Side-chain choices for a nanobody against a DUF4258 protein

The site on this DUF4258 domain-containing protein from Burkholderiales posed a mixed chemical problem. Its strands, helices and loops put nonpolar side chains beside charges and exposed backbone, so a binder had to cover greasy surface without leaving polar groups short of partners.

Target sequence: MPRKPTKNQWETLIRHLSVESGSVFFTRHALARMRERQITRLQVLEVLQRGVIRREPEPDIKTGHTLCRMERAITGRNIGVVLALEDASAGAGIVVTALLIGE

Starting nanobody (VHH, 119 residues): QLQLVESGGGLVQAGGSLRLSCTASGRTHLMGWFRQGPGKEREFVALIFVSDGFTYYADSVKGRFTISRDNAKNTLYLQMNSLKSEDTAVYYCAANPKPGYFTEADFYWGKGTRVTVSS

A model of the two together, with the target as the first chain:
Amino acid sequence: MPRKPTKNQWETLIRHLSVESGSVFFTRHALARMRERQITRLQVLEVLQRGVIRREPEPDIKTGHTLCRMERAITGRNIGVVLALEDASAGAGIVVTALLIGE
Amino acid sequence: QLQLVESGGGLVQAGGSLRLSCTASGRTHLMGWFRQGPGKEREFVALIFVSDGFTYYADSVKGRFTISRDNAKNTLYLQMNSLKSEDTAVYYCAANPKPGYFTEADFYWGKGTRVTVSS
């Protein structure tokens, strides 16, 4: 494994998980945030497929998993999606939350 | 259809440990544990993806519970340590046989196994 995966490597992985036959689980918390903020599953997938990382991915101290936030402007709103991944070669991810950035 | 059979529940003193098992009748891709305490809604405990072993835990059990799987036996485990009274619940095994985009609504469910944590 590379010592420090780049933002582009994380973005490439996330896009492959969301476009190809990857596996993504939506937590109950993420679904609740999506409902409250009127963010659809289709919009979440678009963010994962075509978005970018603007904040350095960070490890979860307890698990060592990496939290990545993908961002994309959709219909005048900047939508963020936080995905938990094991590492830069993960075959699956957990959508932890979704949010509106800068509002 | 996919059948899930839990075992290992019982009565245990606070601070104790218990190991739950769940045997699946067919192919699985995503497996997990949920629980429902008295008078509460069913809540997420832990997940494991079969293909790469990626695990994810609820905040309330991180560091105390460990999810694992024996691929040869098609059996899911939950090792529960440092048990607290609030861990008292019926624990349900959950699984889905195919990759994709999942929520709780997409799972097959076991019948549950009861765990009671006494003071």

All structures and binding outcomes here were computed, and none came from an assay. Numbering is sequential along each chain and follows no antibody scheme. Each mutant was compared with the parent sequence, meaning the best design up to that point.

Once F107Q was made, the binder was predicted to grip the target far more loosely than the parent sequence. Binder Phe107 had rested against target Phe25, and with glutamine no reliable complex emerged. A polar amide was probably a poor substitute for a ring beside that aromatic side chain.

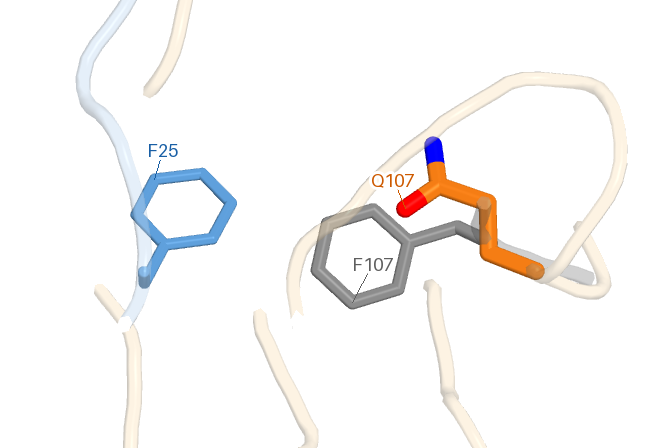
F107Q overlaid on the parent pose near target Phe25, with the old side chain gray, the new one orange and target residues blue. In every panel, a dashed line is a polar contact in that particular model; the text counts only contacts that most of the models share.

The Y101R mutant, set against the parent sequence, was a far weaker predicted binder. Binder Tyr101 had touched target Ser18, Val24 and Leu45 and hydrogen-bonded to the Ser18 backbone. The mutant could not be placed with confidence, perhaps because this partly nonpolar patch offered little compensation for burying a charge.

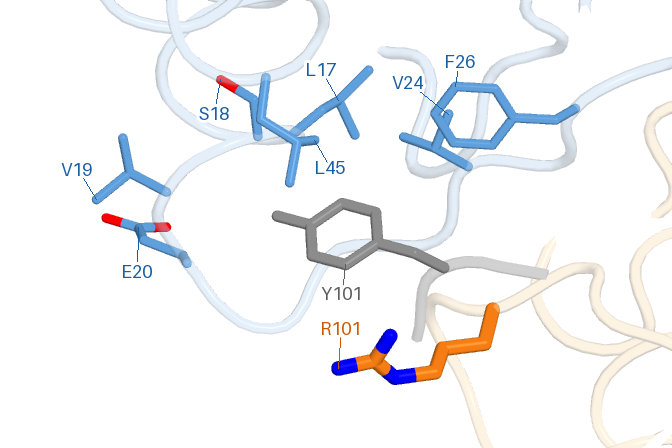
Y101R overlaid on the parent pose near target Ser18, Val24 and Leu45.

The F54H mutant engaged the target less strongly than the parent sequence in the model. Binder Phe54 had lain against target His65, Leu85, Glu86, Ala92, Gly93 and Ile94, whereas histidine reached only Glu86 and Ala90. The smaller, more polar ring apparently gave up more than a new hydrogen bond from binder Lys62 to the target Thr63 backbone could repay.

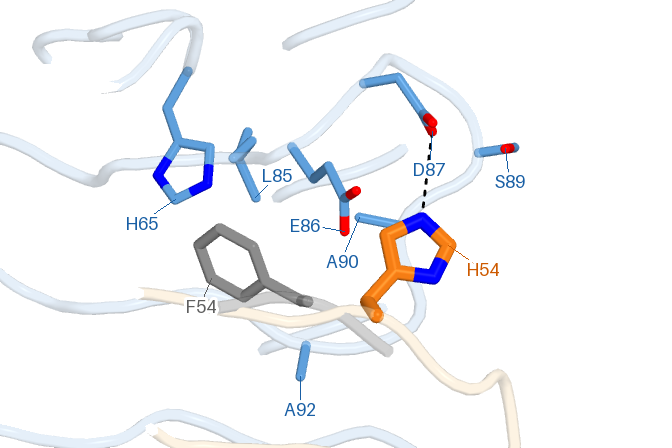
F54H with target His65, Glu86, Ala90 and Ala92.

With L47W in place, the predicted grip was far looser than that of the parent sequence. Binder Leu47 had sat against target Phe25, and tryptophan left no dependable binding arrangement. The indole may have been too bulky for the space, despite being hydrophobic.

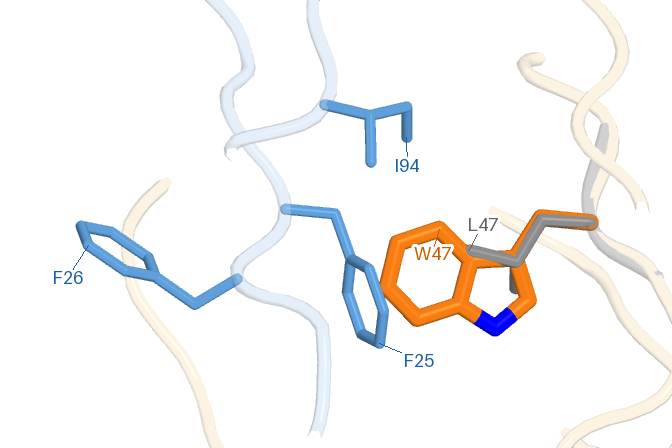
L47W overlaid on the parent pose near target Phe25, Phe26 and Ile94.

The F49M mutant, compared with the parent sequence, was a weaker computed binder. Methionine kept the contacts of binder Phe49 with target Ser23 and Ala92 but lost Ile94. Binder Phe54 also lost target Gly93, while binder Tyr101 gained target Phe26. A flat ring seemed to cover this strand surface better than a flexible chain.

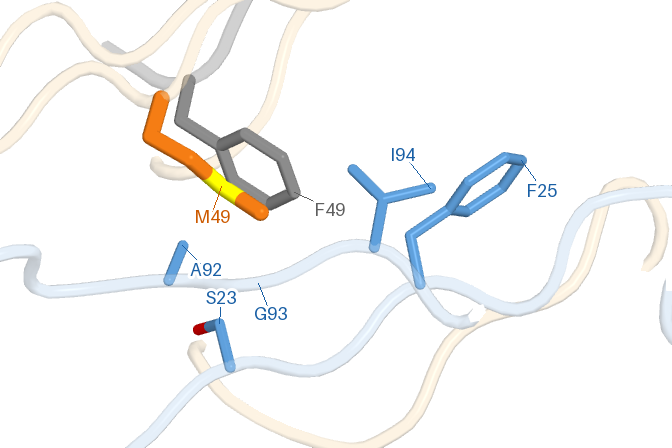
F49M with target Ser23, Ala92 and Ile94.

The mutant combining L47V and Y56Q was predicted to engage the target far less strongly than the parent sequence. Binder Leu47 had contacted target Phe25, and binder Tyr56 had covered target Thr27 and Ile94. No credible complex remained. Both replacements removed nonpolar surface, and their effects could not be separated.

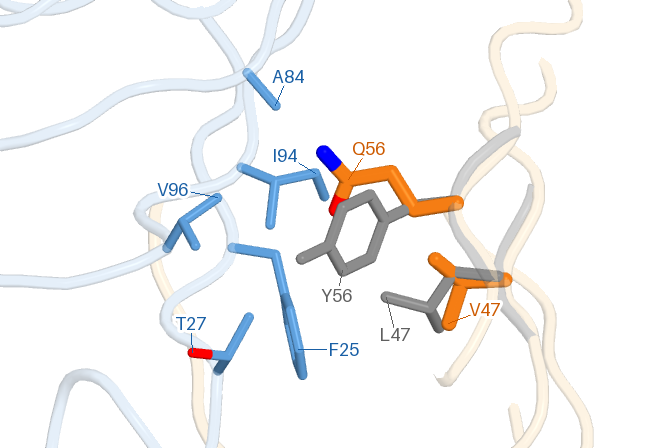
L47V and Y56Q overlaid on the parent pose near target Phe25, Thr27 and Ile94.

Once T55Y and G100Y were made, the binder was expected to hold far more loosely than the parent sequence. Binder Thr55 and Gly100 had used their backbones to hydrogen-bond to target His65 and the Val24 backbone, respectively. The mutant had no trustworthy placement. Crowding at the former glycine was plausible, but this pair alone could not establish it.

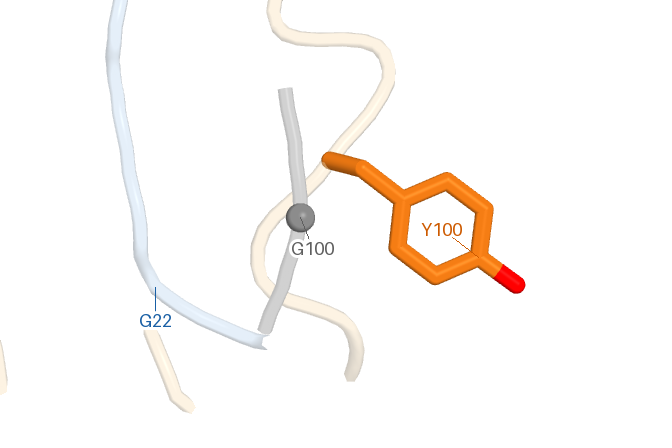
G100Y overlaid on the parent pose near target Gly22.

The T55E mutant, set against the parent sequence, was a roughly equivalent predicted binder and was not kept. Binder Glu55 made the same backbone hydrogen bond to target His65 as threonine had, suggesting that the side chain mattered little.

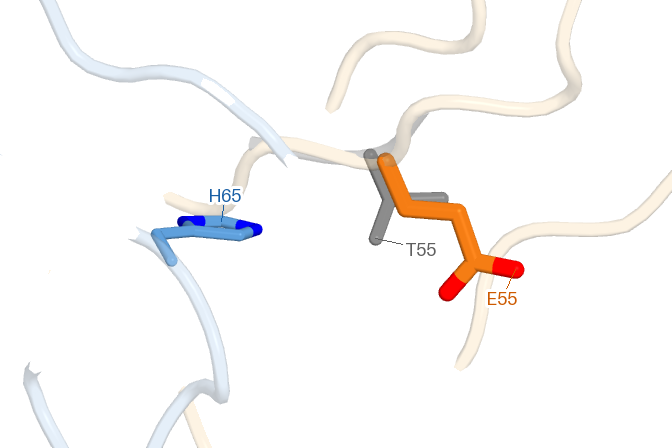
T55E with target His65.

The mutant carrying T55H and G100Y engaged the target far less strongly than the parent sequence in the calculations. Where the parent had backbone bonds to target His65 and Val24, no reliable interface could be modelled. Since binder position 55 had tolerated glutamate, suspicion fell on the recurring G100Y, whose ring might obstruct close backbone pairing, although it was never tested alone.

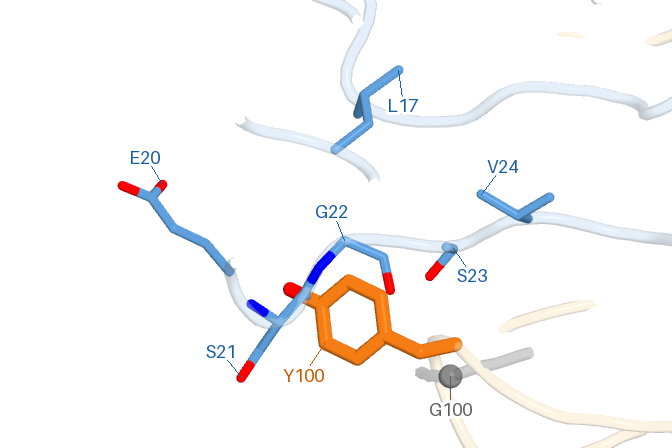
G100Y overlaid on the parent pose near target Gly22, Ser23 and Val24.

Once F102Y was made, the binder was predicted to grip more tightly than the parent sequence. Binder Tyr102 preserved phenylalanine's backbone pairing with target Val24 and Phe26 and its contact with Phe25, and it also reached Ser23. The added hydroxyl apparently extended the ring toward a polar neighbour without disturbing the pairing. This mutant became the parent sequence.

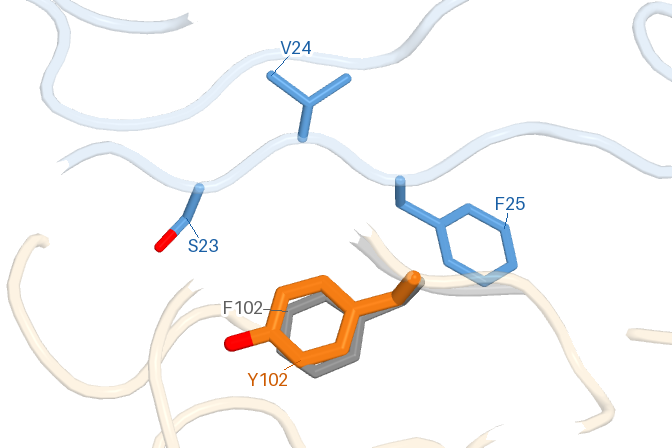
F102Y with target Ser23, Val24 and Phe25.

The Y101L mutant, set against that new parent, was a stronger predicted binder and was carried forward. Binder Tyr101 had been hydrogen-bonding to the backbone of target Ser18 and Val19. Leucine gave up those bonds, kept the packing against Ser18, Val24 and Leu45, and added packing against Val19. Nonpolar fit seemed to count for more here than the hydroxyl did, consistent with the arginine result.

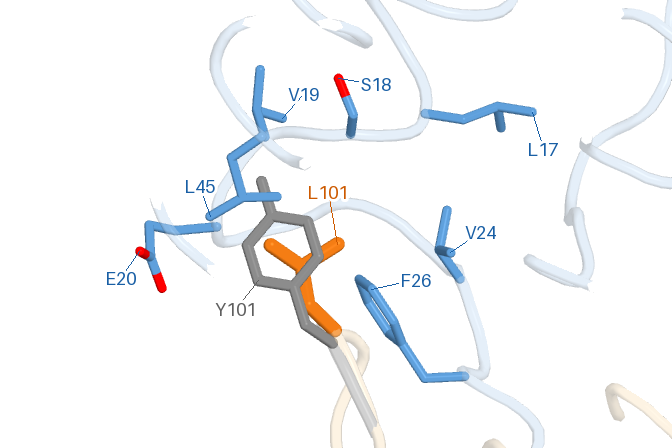
Y101L with target Ser18, Val19, Val24 and Leu45.

The mutant with L30Q and E104R was computed to engage the target far less strongly than the parent sequence. Binder Leu30 had only grazed target Phe25, while binder Glu104 had formed a salt bridge with target Arg28. No convincing complex was found. Repulsion between the arginines was a likely cause, though L30Q could have contributed.

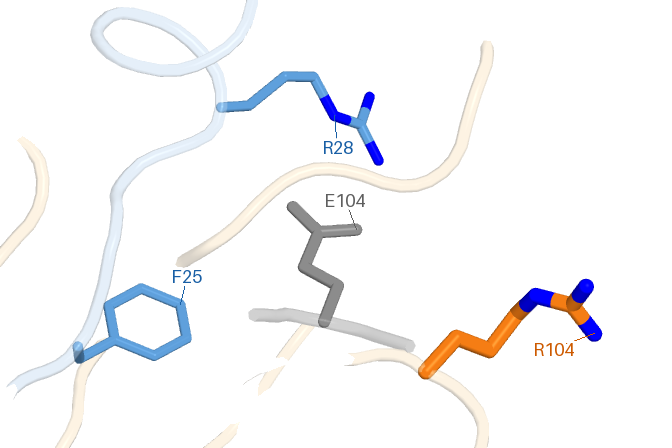
E104R overlaid on the parent pose near target Phe25 and Arg28.

With D52S and L101I made together, the modelled grip was tighter than that of the parent sequence, and both were kept. Binder Ser52 stayed against target Gly91 but lost aspartate's hydrogen bond to its backbone. Binder Ile101 retained target Ser18, Val19 and Val24, exchanged Leu45 for Phe26, and gained a hydrogen bond from its own backbone to target Arg41. The different branching may have helped, as may removing a negative charge that had lain near target Glu86 in the starting design. Neither replacement was isolated.

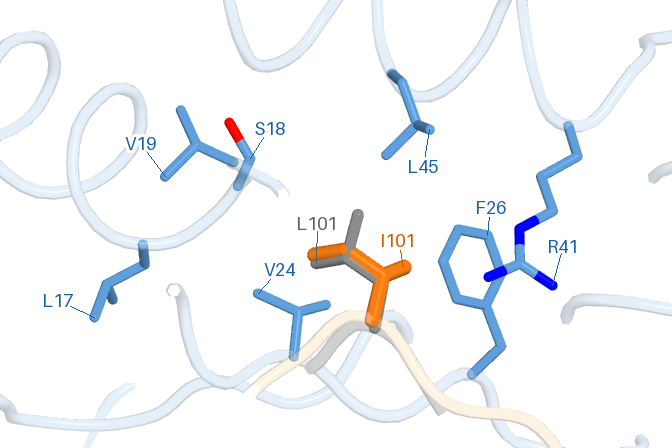
L101I with target Val19, Val24, Phe26, Arg41 and Leu45.

The F54R mutant, compared with the parent sequence, was a far weaker predicted binder. Arginine formed salt bridges with target Glu86 and Asp87 and hydrogen bonds with Ser89, but abandoned the ring's contacts with His65, Ala92, Gly93 and Ile94. Binder Leu47 and Phe49 also lost target Ile94, binder Ser52 lost target Gly91, and binder Arg42 came near the like-charged target Arg28. The new polar bonds apparently could not make up for the lost packing.

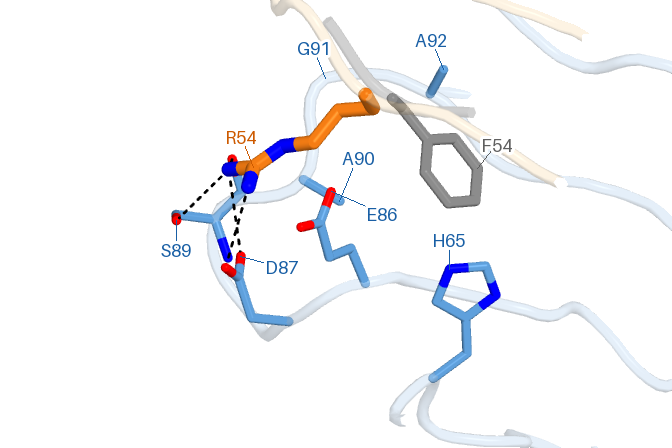
F54R with target His65, Glu86, Asp87, Ser89 and Ala92.

The D106S mutant was predicted to engage the target about as strongly as the parent sequence, which was retained. Binder Asp106 had only brushed target Arg41, and serine made no lasting contact. The backbone bond from binder Ile101 to Arg41 also disappeared, suggesting that it contributed little.

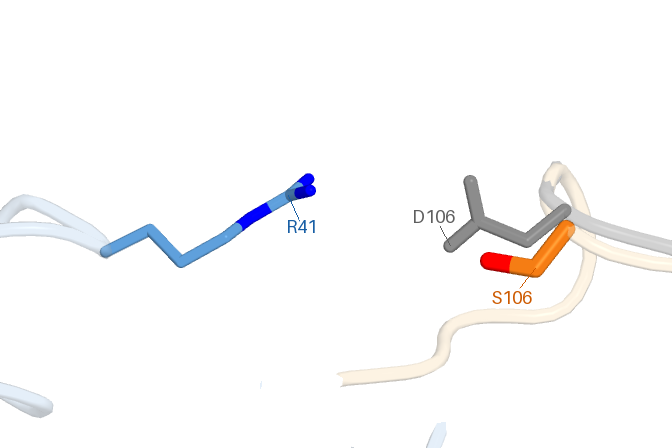
D106S with target Arg41.

Once F54S and I101L were made, the binder was expected to grip far more loosely than the parent sequence. Binder Ser54 offered only a hydrogen bond to target Glu86 in place of the ring's broad packing, and binder Leu101 regained target Leu45 but lost Val19, Phe26 and the Arg41 bond. Binder Leu47 and Tyr56 lost target Ile94 and Thr27, respectively. Leucine had served well at 101 earlier, so the missing ring was the likelier main cause.

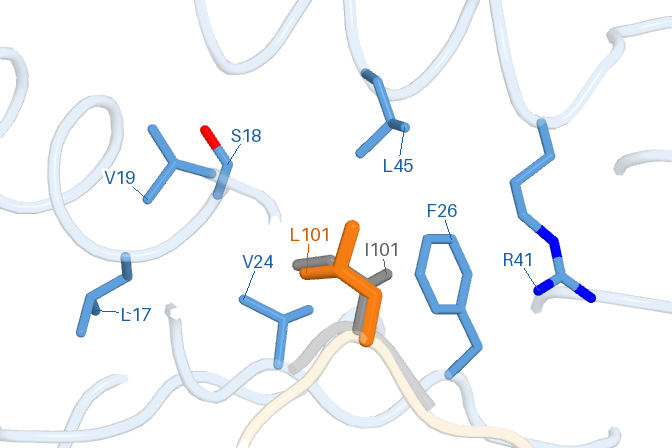
I101L with target Val19, Val24, Phe26, Arg41 and Leu45.

The T55L mutant, set against the parent sequence, was an about equivalent computed binder and was not adopted. Binder Thr55 made only glancing contact with target His65 in this parent, and Leu55 hydrogen-bonded to it through its backbone. As with glutamate, the side chain seemed to have little to do.

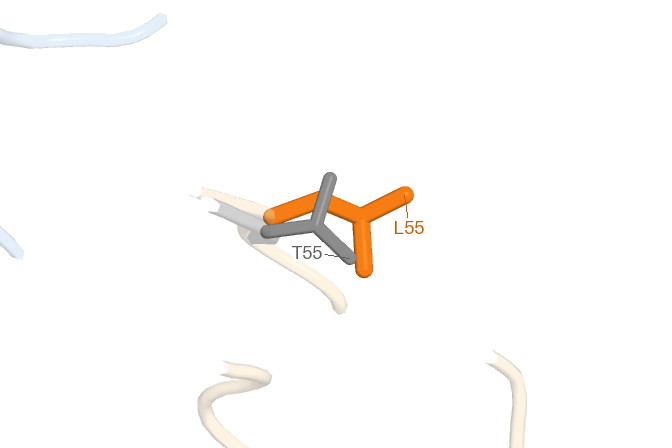
T55L, with no target residue near enough to be drawn.

The Y56W mutant engaged the target about as strongly as the parent sequence in the model, so tyrosine stayed. Binder Trp56 kept target His65 and Ile94, lost Thr27, and picked up Ala84 and Val96. It looked like an even trade between large aromatic side chains.

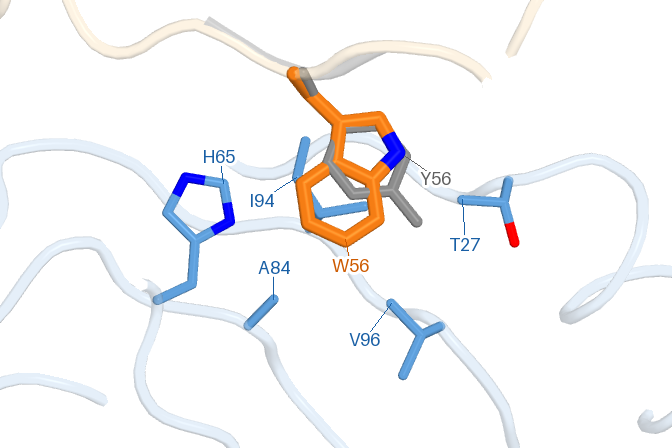
Y56W with target Thr27, His65, Ala84, Ile94 and Val96.

With G100M and E104F in place, the predicted grip was far looser than that of the parent sequence. Binder Gly100 had paired with the backbone of target Gly22 and Val24, and methionine kept only Gly22. Binder Phe104 lay against target Arg28 and Leu31 but could not form glutamate's salt bridge. The hydrogen bonds from binder His29 to target Ser23 and from binder Ile101 to target Arg41 also went. Poorer pairing, the missing charge or both could have been responsible.

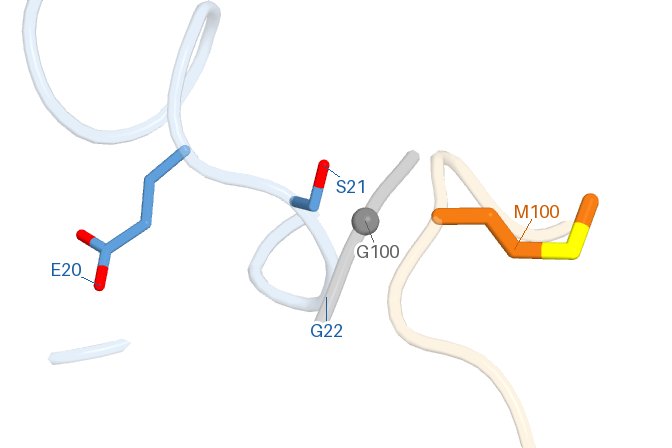
G100M with target Glu20, Ser21 and Gly22.

The best design overall differed from the start by D52S, Y101I and F102Y. It was predicted to bind far better than the starting nanobody, with a confidently modelled interface.

Final sequence: QLQLVESGGGLVQAGGSLRLSCTASGRTHLMGWFRQGPGKEREFVALIFVSSGFTYYADSVKGRFTISRDNAKNTLYLQMNSLKSEDTAVYYCAANPKPGIYTEADFYWGKGTRVTVSS

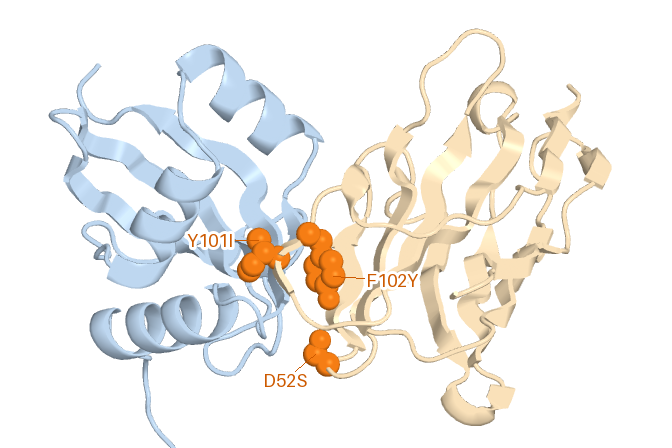
The whole final complex, with the target pale blue, the binder pale orange and the side chains that differ from the start as orange spheres.

Taken together, the predictions favored a binder that paired its backbone with target Gly22, Val24 and Phe26 through positions 100 and 102. They preferred glycine at 100, tyrosine at 102 and, between them, a branched aliphatic residue at 101. Isoleucine there ranked highest when accompanied by a small, neutral serine at 52.

They also favored nonpolar cover for target Phe25 and the surface around Ala92 and Ile94. On the binder this meant a medium-sized leucine at 47, phenylalanines at 49, 54 and 107, and tyrosine or tryptophan at 56. Acidic binder residues at 41 and 104 met target Arg28, while positions 55 and 106 tolerated the single replacements tried.

The changes to avoid, on these predictions, were polar or charged substitutes for the rings at 54 and 107, arginine at 101, tryptophan at 47 and methionine at 49. Bulk at 100 and loss of the acid at 104 also looked unfavorable, though that evidence came only from paired replacements.